Q: A phenylalanine sits on a target helix, in a patch of greasy side chains bordered by charged ones. What is this protein, and what faces it?

A: It is a helix-turn-helix DNA binding domain protein from Stormageddonvirus, possibly just one domain, facing a helical minibinder of 86 residues. Every structure and binding effect here is computed, not measured.

Q: The target sequence is: MTTTTEPKKPPRFATGALVAHNLRRLRTETGMSQKDFSDLCHASGLAWSPARMSNAETNAVPVNAIHELVALRDLLSKLLDRHVSLDEFFEPVPDGEPDLA

The starting binder is: SNFSDEDFLRFIIFLMRELEEVLEKLENGPSSGMSEEEKEAYKDYLEELIDYAEDFLNMEDPSDEELEEFYERVEELAKKYKKILQ

This is the structural model for those sequences.
Amino acid sequence: MTTTTEPKKPPRFATGALVAHNLRRLRTETGMSQKDFSDLCHASGLAWSPARMSNAETNAVPVNAIHELVALRDLLSKLLDRHVSLDEFFEPVPDGEPDLA
Amino acid sequence: SNFSDEDFLRFIIFLMRELEEVLEKLENGPSSGMSEEEKEAYKDYLEELIDYAEDFLNMEDPSDEELEEFYERVEELAKKYKKILQ
């Protein structure tokens, strides 16, 4: 019975963490729960479960496919009623901002 | 090293903005009289940018030499399509 797996080295650059942080921020701006948001992802052709949504926002399963970022950007733009650009997933964390989740 | 976290962030933002621009061109191209050759060139550029961006996002522990080579590839990619994108 395996109790642990080999620990994965942290990436040299924290891009996955930025995507996770900014996805959580943008979803929270919509006012929707992870479950309700993931249901809309599925209806929009992005077959994400609530678990996949949660794993994306914690960076446990990184969002590293461009088609996923584009689908999320399109859904977020519709829900927020403004243009959300792809680079918003990589907005840097402001200096001294401790609670960005 | 020669590459800071800030340099990498600026680069991925550049890639995202290029992707956004190419996606807009393809969306608006038919209504703006884009030729079939231009359309295919933009589609090819988009596919290569997507592959490049995904490779970048999945880099785990690149050396400075691997990063230098990687950055040179995007410059050559952009140069390849420059005539069509102007």
């Amino acid at each position: 019975m395996t109790t642990t797996t080999e620990p994965k080295k942290p990436p040299r650059f924290a891009t996955g963490a930025l995507v996770a942080h900014n996805l959580r921020r943008l979803r929270t701006e919509t006012g929707m729960s992870q479950k309700d948001f993931s249901d809309l992802c599925h209806a929009s052709g992005l077959a994400w479960s609530p678990a996949r949504m949660s794993n994306a926002e914690t960076n446990a399963v990184p969002v590293n496919a461009i088609h996923e970022l584009v689908a999320l950007r399109d859904l977020l733009s519709k829900l927020l009623d403004r243009h959300v650009s792809l680079d918003e997933f990589f907005e840097p964390v402001p200096d001294g901002e401790p609670d960005l989740a | 090293s020669n590459f800071s976290d800030e340099d990498f962030l600026r680069f991925i933002i550049f890639l995202m903005r290029e992707l956004e621009e190419v996606l807009e061109k393809l969306e608006n191209g038919p209504s703006s009289g884009m030729s079939e050759e231009e359309k295919e060139a933009y589609k090819d550029y988009l596919e290569e940018l997507i592959d490049y961006a995904e490779d970048f996002l999945n880099m785990e522990d690149p050396s400075d030499e691997e990063l230098e080579e990687f950055y040179e590839r995007v410059e050559e990619l952009a140069k390849k399509y420059k005539k069509i994108l102007q």

How do they meet?

A: That phenylalanine, target Phe90, touches binder Leu9, Ile12, Met16 and Leu57. Binder helix 1 also reaches target Arg73 and Asp87, while helix 2 lies against target Ile66. Each step changes the binder and is compared with the incumbent, the best design so far. Only improvements carry forward.

Q: How would you describe the impact of Leu19Tyr + Pro62Met on binding?

A: Strongly negative, most likely. Leu19 in helix 1 rests on target Ile66, and the loop residue Pro62 touches and hydrogen bonds to target Arg12. The variant has no reliable pose, so crowding by tyrosine or a loosened loop is only conjecture.

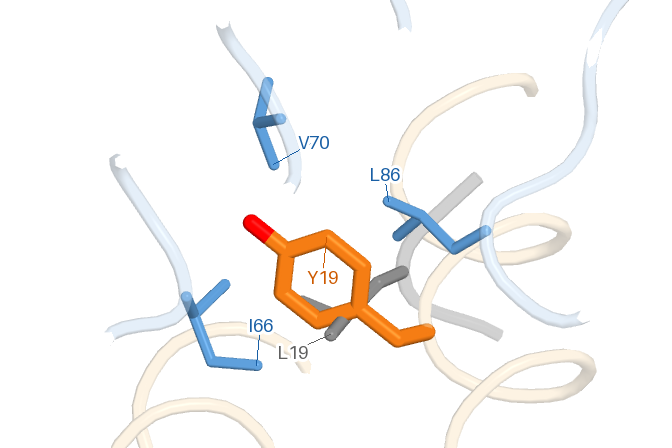
Leu19Tyr near target Ile66, Val70 and Leu86, with the old side chain gray, the new one orange and target residues blue. The close-ups each come from a single predicted structure, whose polar contacts are dashed; the discussion ignores those that don't recur across predictions.

Q: Would Ile13Leu + Glu20Asn help or hurt the interaction with the target?

A: Hurt badly, by prediction. In helix 1, Leu13 reaches target Phe90, which isoleucine only grazed. Asn20 still hydrogen bonds to target Arg73 and His83, but loses glutamate's salt bridge to Arg73 and bond to the Leu86 backbone. Binder Pro62 also leaves target Arg12. The missing charge is a plausible cause.

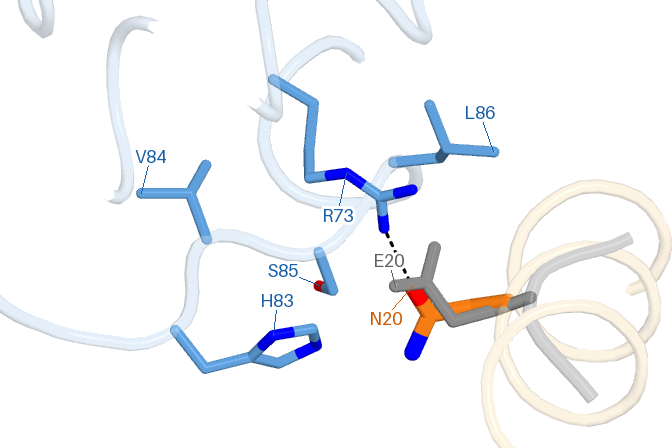
Glu20Asn beside target Arg73, His83 and Leu86.

Q: Does binding get worse or better with Phe8Ile + Leu67Tyr?

A: Much worse, most likely. Phe8 in helix 1 and Leu67 in helix 3 both lean on target Phe13. Both swaps reshape that contact, but without a dependable model of the complex, neither can be singled out.

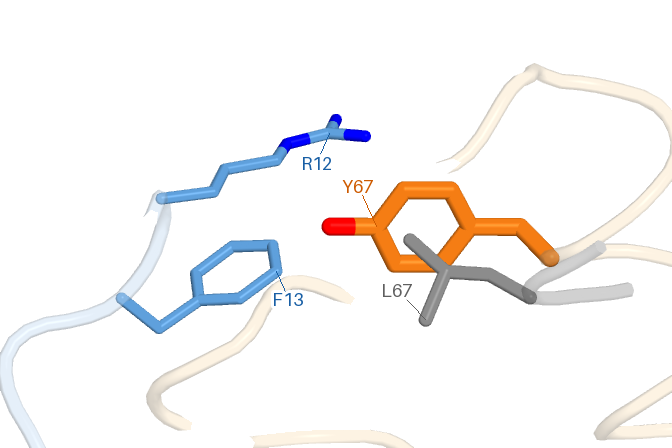
Leu67Tyr, laid onto the earlier pose, near target Arg12 and Phe13.

Q: What is the impact of Ile50Met + Pro62Phe?

A: Very negative, the prediction says, with no settled pose. Ile50 in helix 2 meets target Ile66, and methionine trades its compact branch for a flexible chain. Phenylalanine removes proline's backbone restraint beside target Arg12. Either could be responsible.

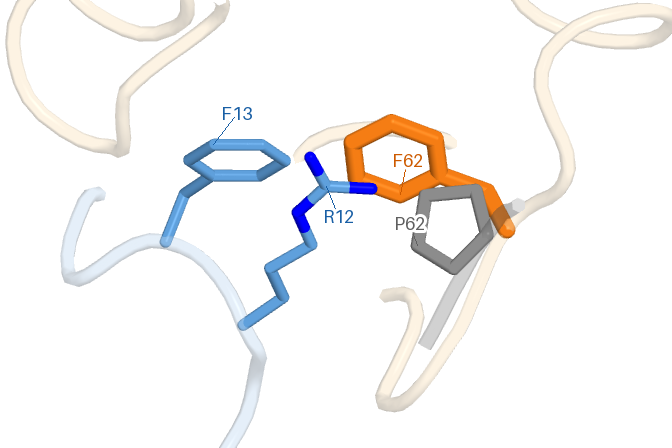
Pro62Phe, laid onto the earlier pose, near target Arg12 and Phe13.

Q: Would Arg17Glu + Glu54Arg help or hurt?

A: Hurt, and the expected loss is large. Arg17 in helix 1 forms a salt bridge with target Asp87, so glutamate would put like charges together. Glu54 in helix 2 hydrogen bonds to the backbone of target Ile66, an acceptor role arginine's side chain cannot fill. These are inferences, since no credible pose emerges.

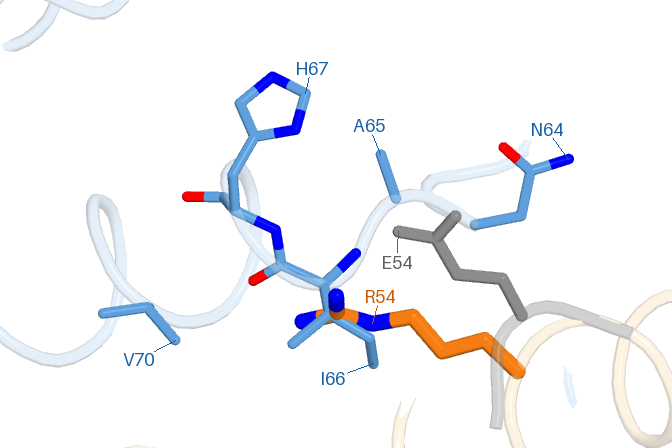
Glu54Arg, laid onto the earlier pose, near target Ala65 and Ile66.

Q: Is binding worse or better with Leu9Ile + Ala53Lys?

A: Far worse, most likely, and the binder's placement becomes uncertain. Leu9 in helix 1 covers target Phe90 and Pro92, and isoleucine shifts its branch point. Ala53 in helix 2 sits against target Ile66, where a long, charged lysine may fit poorly.

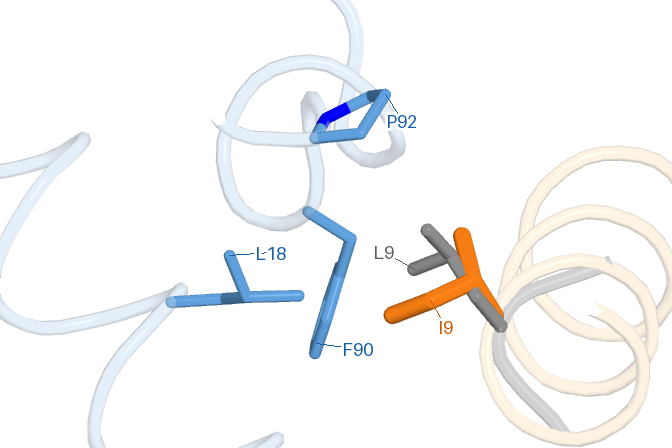
Leu9Ile, laid onto the earlier pose, near target Phe90 and Pro92.

Q: How would you describe the effect of Leu23Lys + Glu54Lys?

A: Sharply negative in the prediction, with no trustworthy pose. Leu23 in helix 1 just brushes target Val70, Arg73 and Leu86, so lysine would bring positive charge toward greasy residues and an arginine. Lys54 also lacks glutamate's acceptor for the target Ile66 backbone.

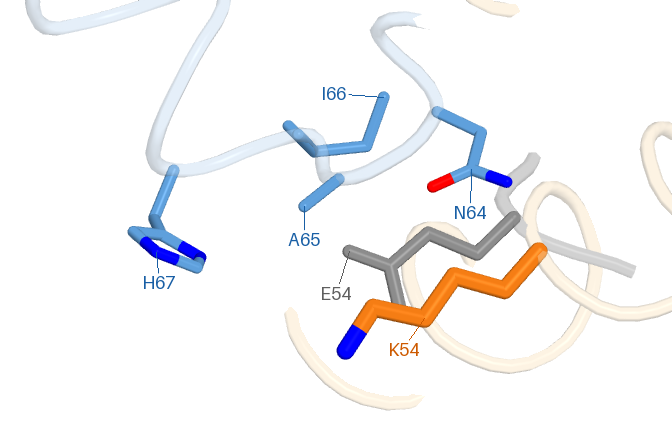
Glu54Lys, laid onto the earlier pose, near target Ala65 and Ile66.

Q: Would Ile12Leu + Arg17Asn help or hurt the interaction?

A: Hurt considerably, most likely. Ile12 in helix 1 presses on target Phe90, and leucine has a different shape. Asparagine cannot reproduce Arg17's salt bridge to target Asp87. The pose is too doubtful to show which matters.

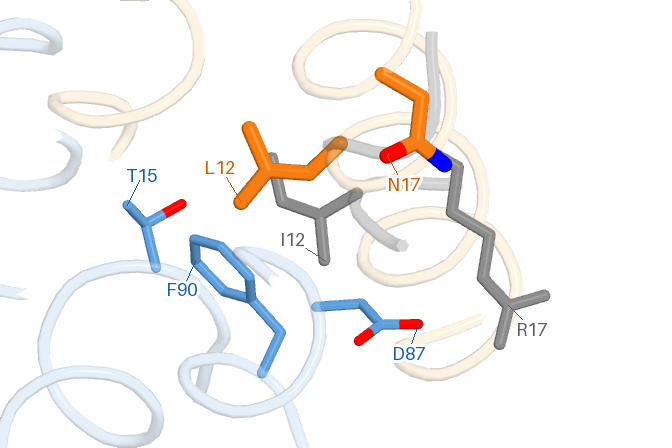
Ile12Leu + Arg17Asn near target Asp87 and Phe90.

Q: Does Glu20Tyr + Asp61Thr make binding worse or better?

A: Much worse, as modelled, with no clear docking position. Both remove salt bridges: Glu20's to target Arg73, and that of the loop residue Asp61 to target Lys9. Tyrosine also brings a bulky ring to a spot where glutamate was hydrogen bonding.

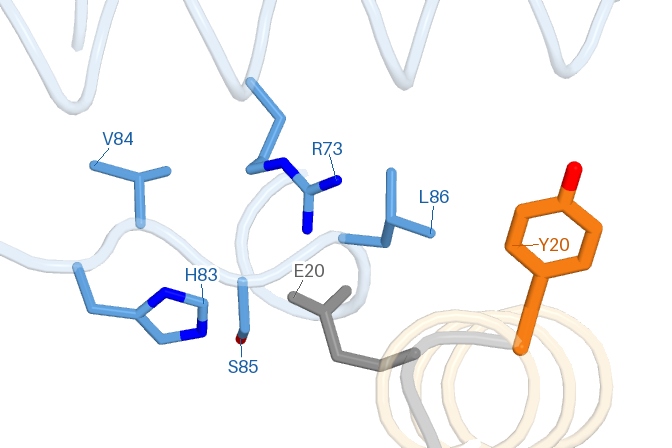
Glu20Tyr, laid onto the earlier pose, near target Arg73, His83 and Leu86.

Q: What impact does Phe8Met + Ile50Met have?

A: A heavily negative one, most likely. The originals touch target Phe13 and Ile66 respectively, and the variant finds no convincing pose. Ile50Met has now appeared in two poor variants, which raises suspicion, though it is never tested alone.

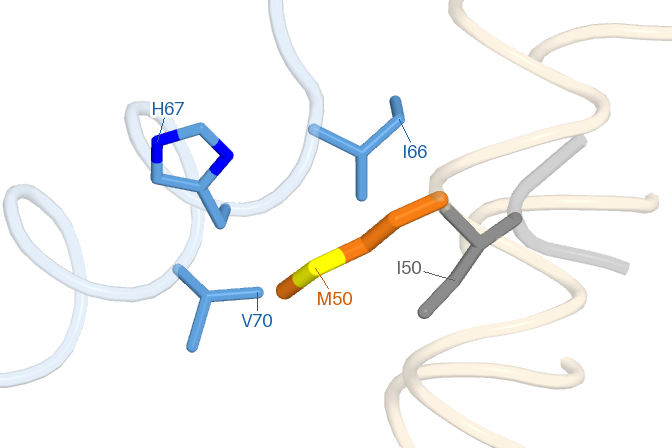
Ile50Met near target Ile66, His67 and Val70.

Q: Would Glu20Asp + Met59Leu help or hurt?

A: Help, by prediction, and this becomes the incumbent. Asp20 keeps the salt bridge to target Arg73 and the bond to the Leu86 backbone, and now nestles against Leu86 instead of His83 and Ser85. Binder Ile13 gains target Asp87 and Leu23 gains Val70, while Leu9 loses Phe90. The shorter acid may let helix 1 sit closer. Loop position 59 has no steady target contact with either residue, but could contribute indirectly.

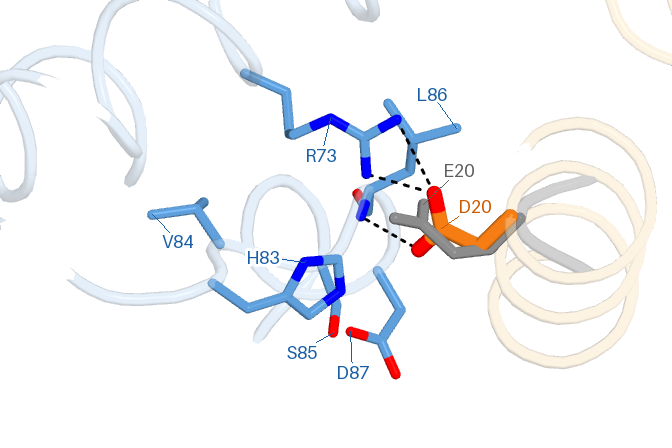
Glu20Asp beside target Arg73, Ser85 and Leu86.

Q: Is binding worse or better with Phe8Gln + Glu21Arg?

A: Better, most likely, so both changes join the incumbent. Gln8 still lies on target Phe13, showing that an aromatic ring is not required there. Position 21 in helix 1 has no lasting target contact before or after, and binder Phe3 and Pro62 lose backbone hydrogen bonds to target Arg12. The contacts don't explain the gain.

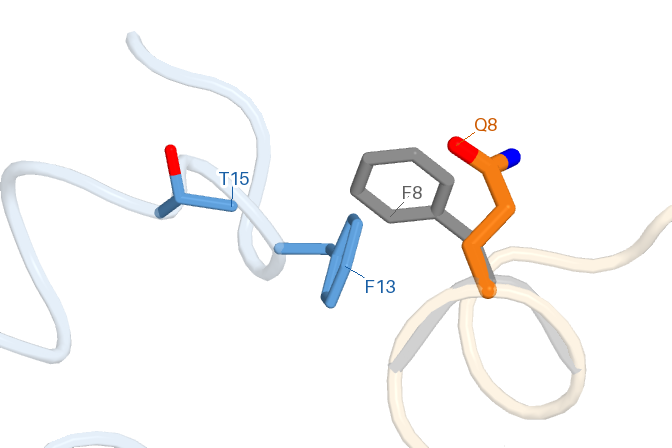
Phe8Gln beside target Phe13 and Thr15.

Q: How would you describe the impact of Asp5Phe + Leu26Ile?

A: Strongly negative, according to the prediction, and the pose is unresolved. Both are in helix 1, where Asp5 touches target Phe13 and Leu26 makes no regular target contact. Isoleucine suits helices less well than leucine, so it might disturb the binder's own fold.

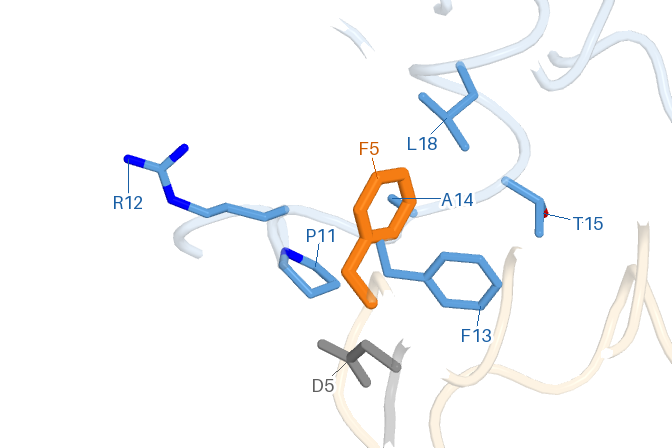
Asp5Phe, laid onto the earlier pose, near target Arg12, Phe13 and Thr15.

Q: Would Asp5Phe + Ile13Lys help or hurt?

A: Neither, really, as computed, so the incumbent stays. Phe5 loses aspartate's contact with target Phe13. Lys13 stays against target Asp87 and adds a salt bridge to Glu91, while binder Pro62 regains its bond to target Arg12. Gains and losses may cancel. Phe5 being tolerated here points toward Leu26Ile in the previous step, unless lysine is compensating.

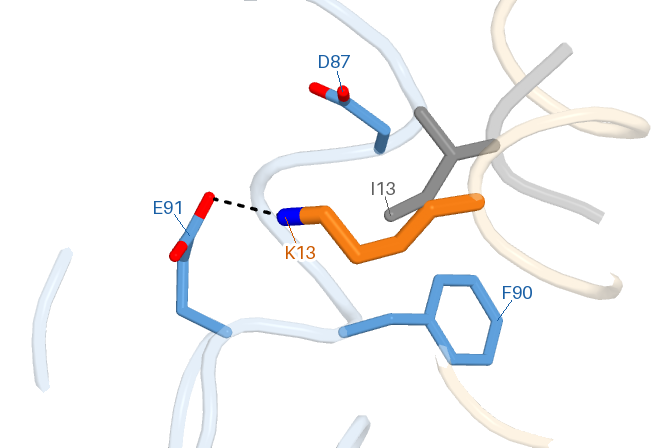
Ile13Lys beside target Asp87, Phe90 and Glu91.

Q: Does binding get worse or better with Ile50Trp + Leu57Asn?

A: Far worse, most likely. Trp50 keeps target Ile66 and reaches Leu69. In helix 2, Leu57 touched target Thr15 and Phe90, whereas Asn57 hydrogen bonds to Thr15 and gives up Phe90. Binder Asp20 gains target Ser85, but Ile13 loses Asp87, and Glu54 loses Ala65 and its bond to the Ile66 backbone. The new contacts seem poor payment for lost hydrophobic cover and a lost anchor.

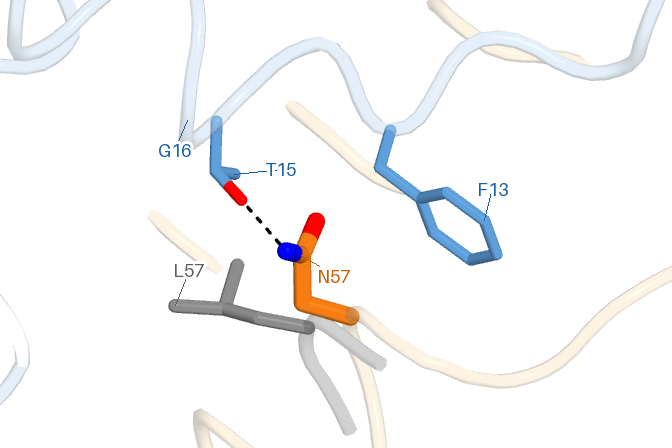
Leu57Asn near target Phe13 and Thr15, with the old binder laid onto the new pose.

Q: What is the effect of Ile13Gln + Arg17Ala?

A: Very negative, in the model. Gln13 moves from target Asp87 to Phe90, hydrogen bonding to its backbone. Ala17 hardly reaches Asp87, and the salt bridge disappears. Binder Asp20 picks up target Ser85, and Glu54 loses Ala65. Every replacement of Arg17 so far accompanies a large drop, suggesting that its charge pairing matters.

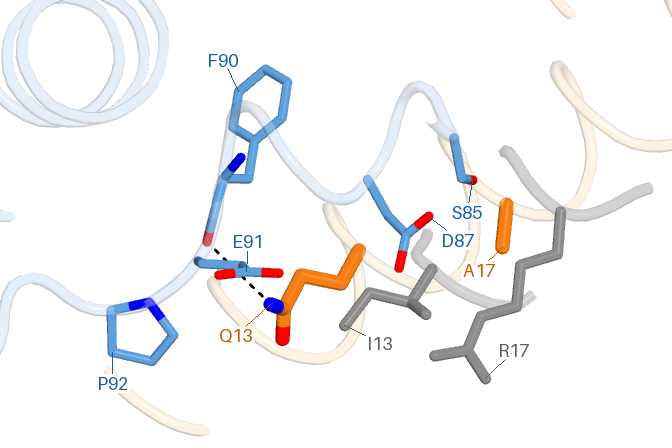
Ile13Gln + Arg17Ala near target Asp87, Phe90 and Glu91.

Q: Would Met16Leu + Asn58Glu help or hurt?

A: Hurt, most likely. Leu16 in helix 1 retains methionine's contacts with target Leu86, Asp87 and Phe90. In helix 2, Glu58 loses asparagine's hydrogen bond to target Asn64 and scarcely touches it. That is the visible cost, although leucine could also fit less snugly.

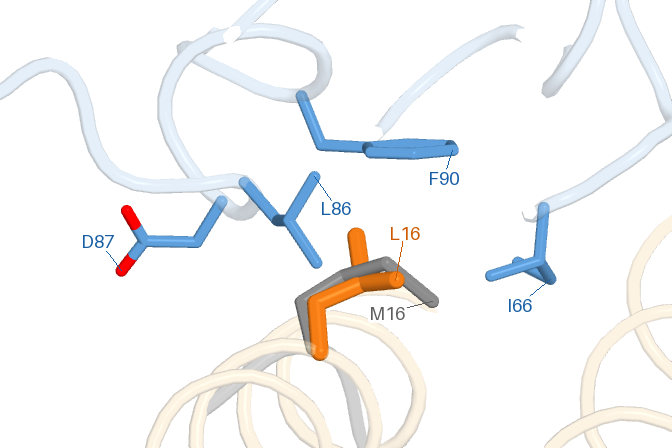
Met16Leu near target Leu86, Asp87 and Phe90, with the old binder laid onto the new pose.

Q: Is binding worse or better with Leu23Trp + Glu54Val?

A: Much worse, the prediction indicates. Trp23 keeps target Val70 and adds Ile66. Val54 still touches Ile66 but loses Ala65 and the backbone hydrogen bond. Like arginine and lysine, valine has no side-chain acceptor, a possible common cause, though tryptophan's bulk may contribute.

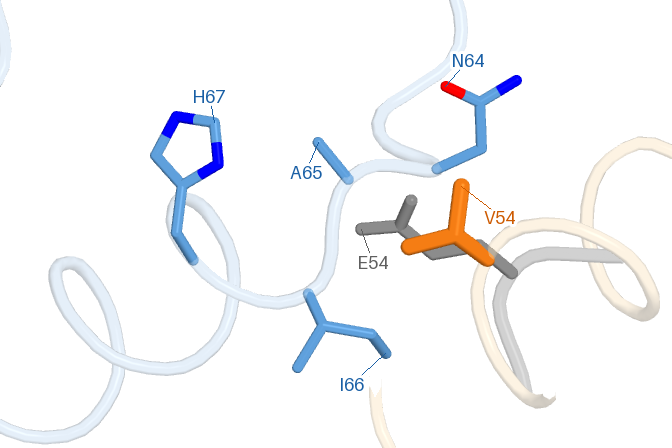
Glu54Val beside target Asn64, Ala65 and Ile66.

Q: Which design comes out best overall?

A: The one carrying Phe8Gln + Glu20Asp + Glu21Arg + Met59Leu. It has a confidently modelled interface and is predicted to bind better than the start.

Its sequence is: SNFSDEDQLRFIIFLMRELDRVLEKLENGPSSGMSEEEKEAYKDYLEELIDYAEDFLNLEDPSDEELEEFYERVEELAKKYKKILQ

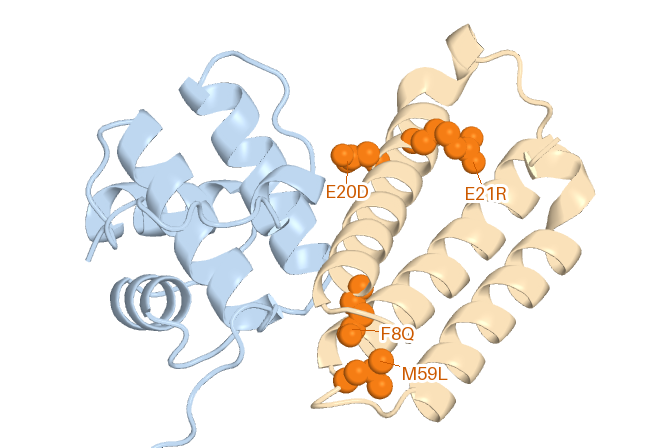
The final complex, with the target pale blue, the binder pale orange and side chains that differ from the start as orange spheres.

Q: What does this target want from a binder?

A: The predictions favor hydrophobic cover flanked by matched polar partners. Binder Ile12, Met16 and Leu57 surround target Phe90, and Leu9 reaches Phe13 and Pro92. Binder Leu19, Ile50 and the small Ala53 enclose target Ile66, with Leu23 on Val70.

Among the polar positions, they favor an acid at binder 20 for target Arg73 and the Leu86 backbone, with aspartate in the best design. They also favor binder Arg17 for target Asp87, Glu54 for the Ile66 backbone and Asn58 for Asn64. Binder positions 5, 8 and 13 accept some substitutions.

Because changes come in pairs, individual blame remains an inference. Still, the predictions argue against neutralizing or reversing the charges at binder 17, 20 and 54, putting large or charged side chains around target Ile66, or trading cover of target Phe90 for a hydrogen bond.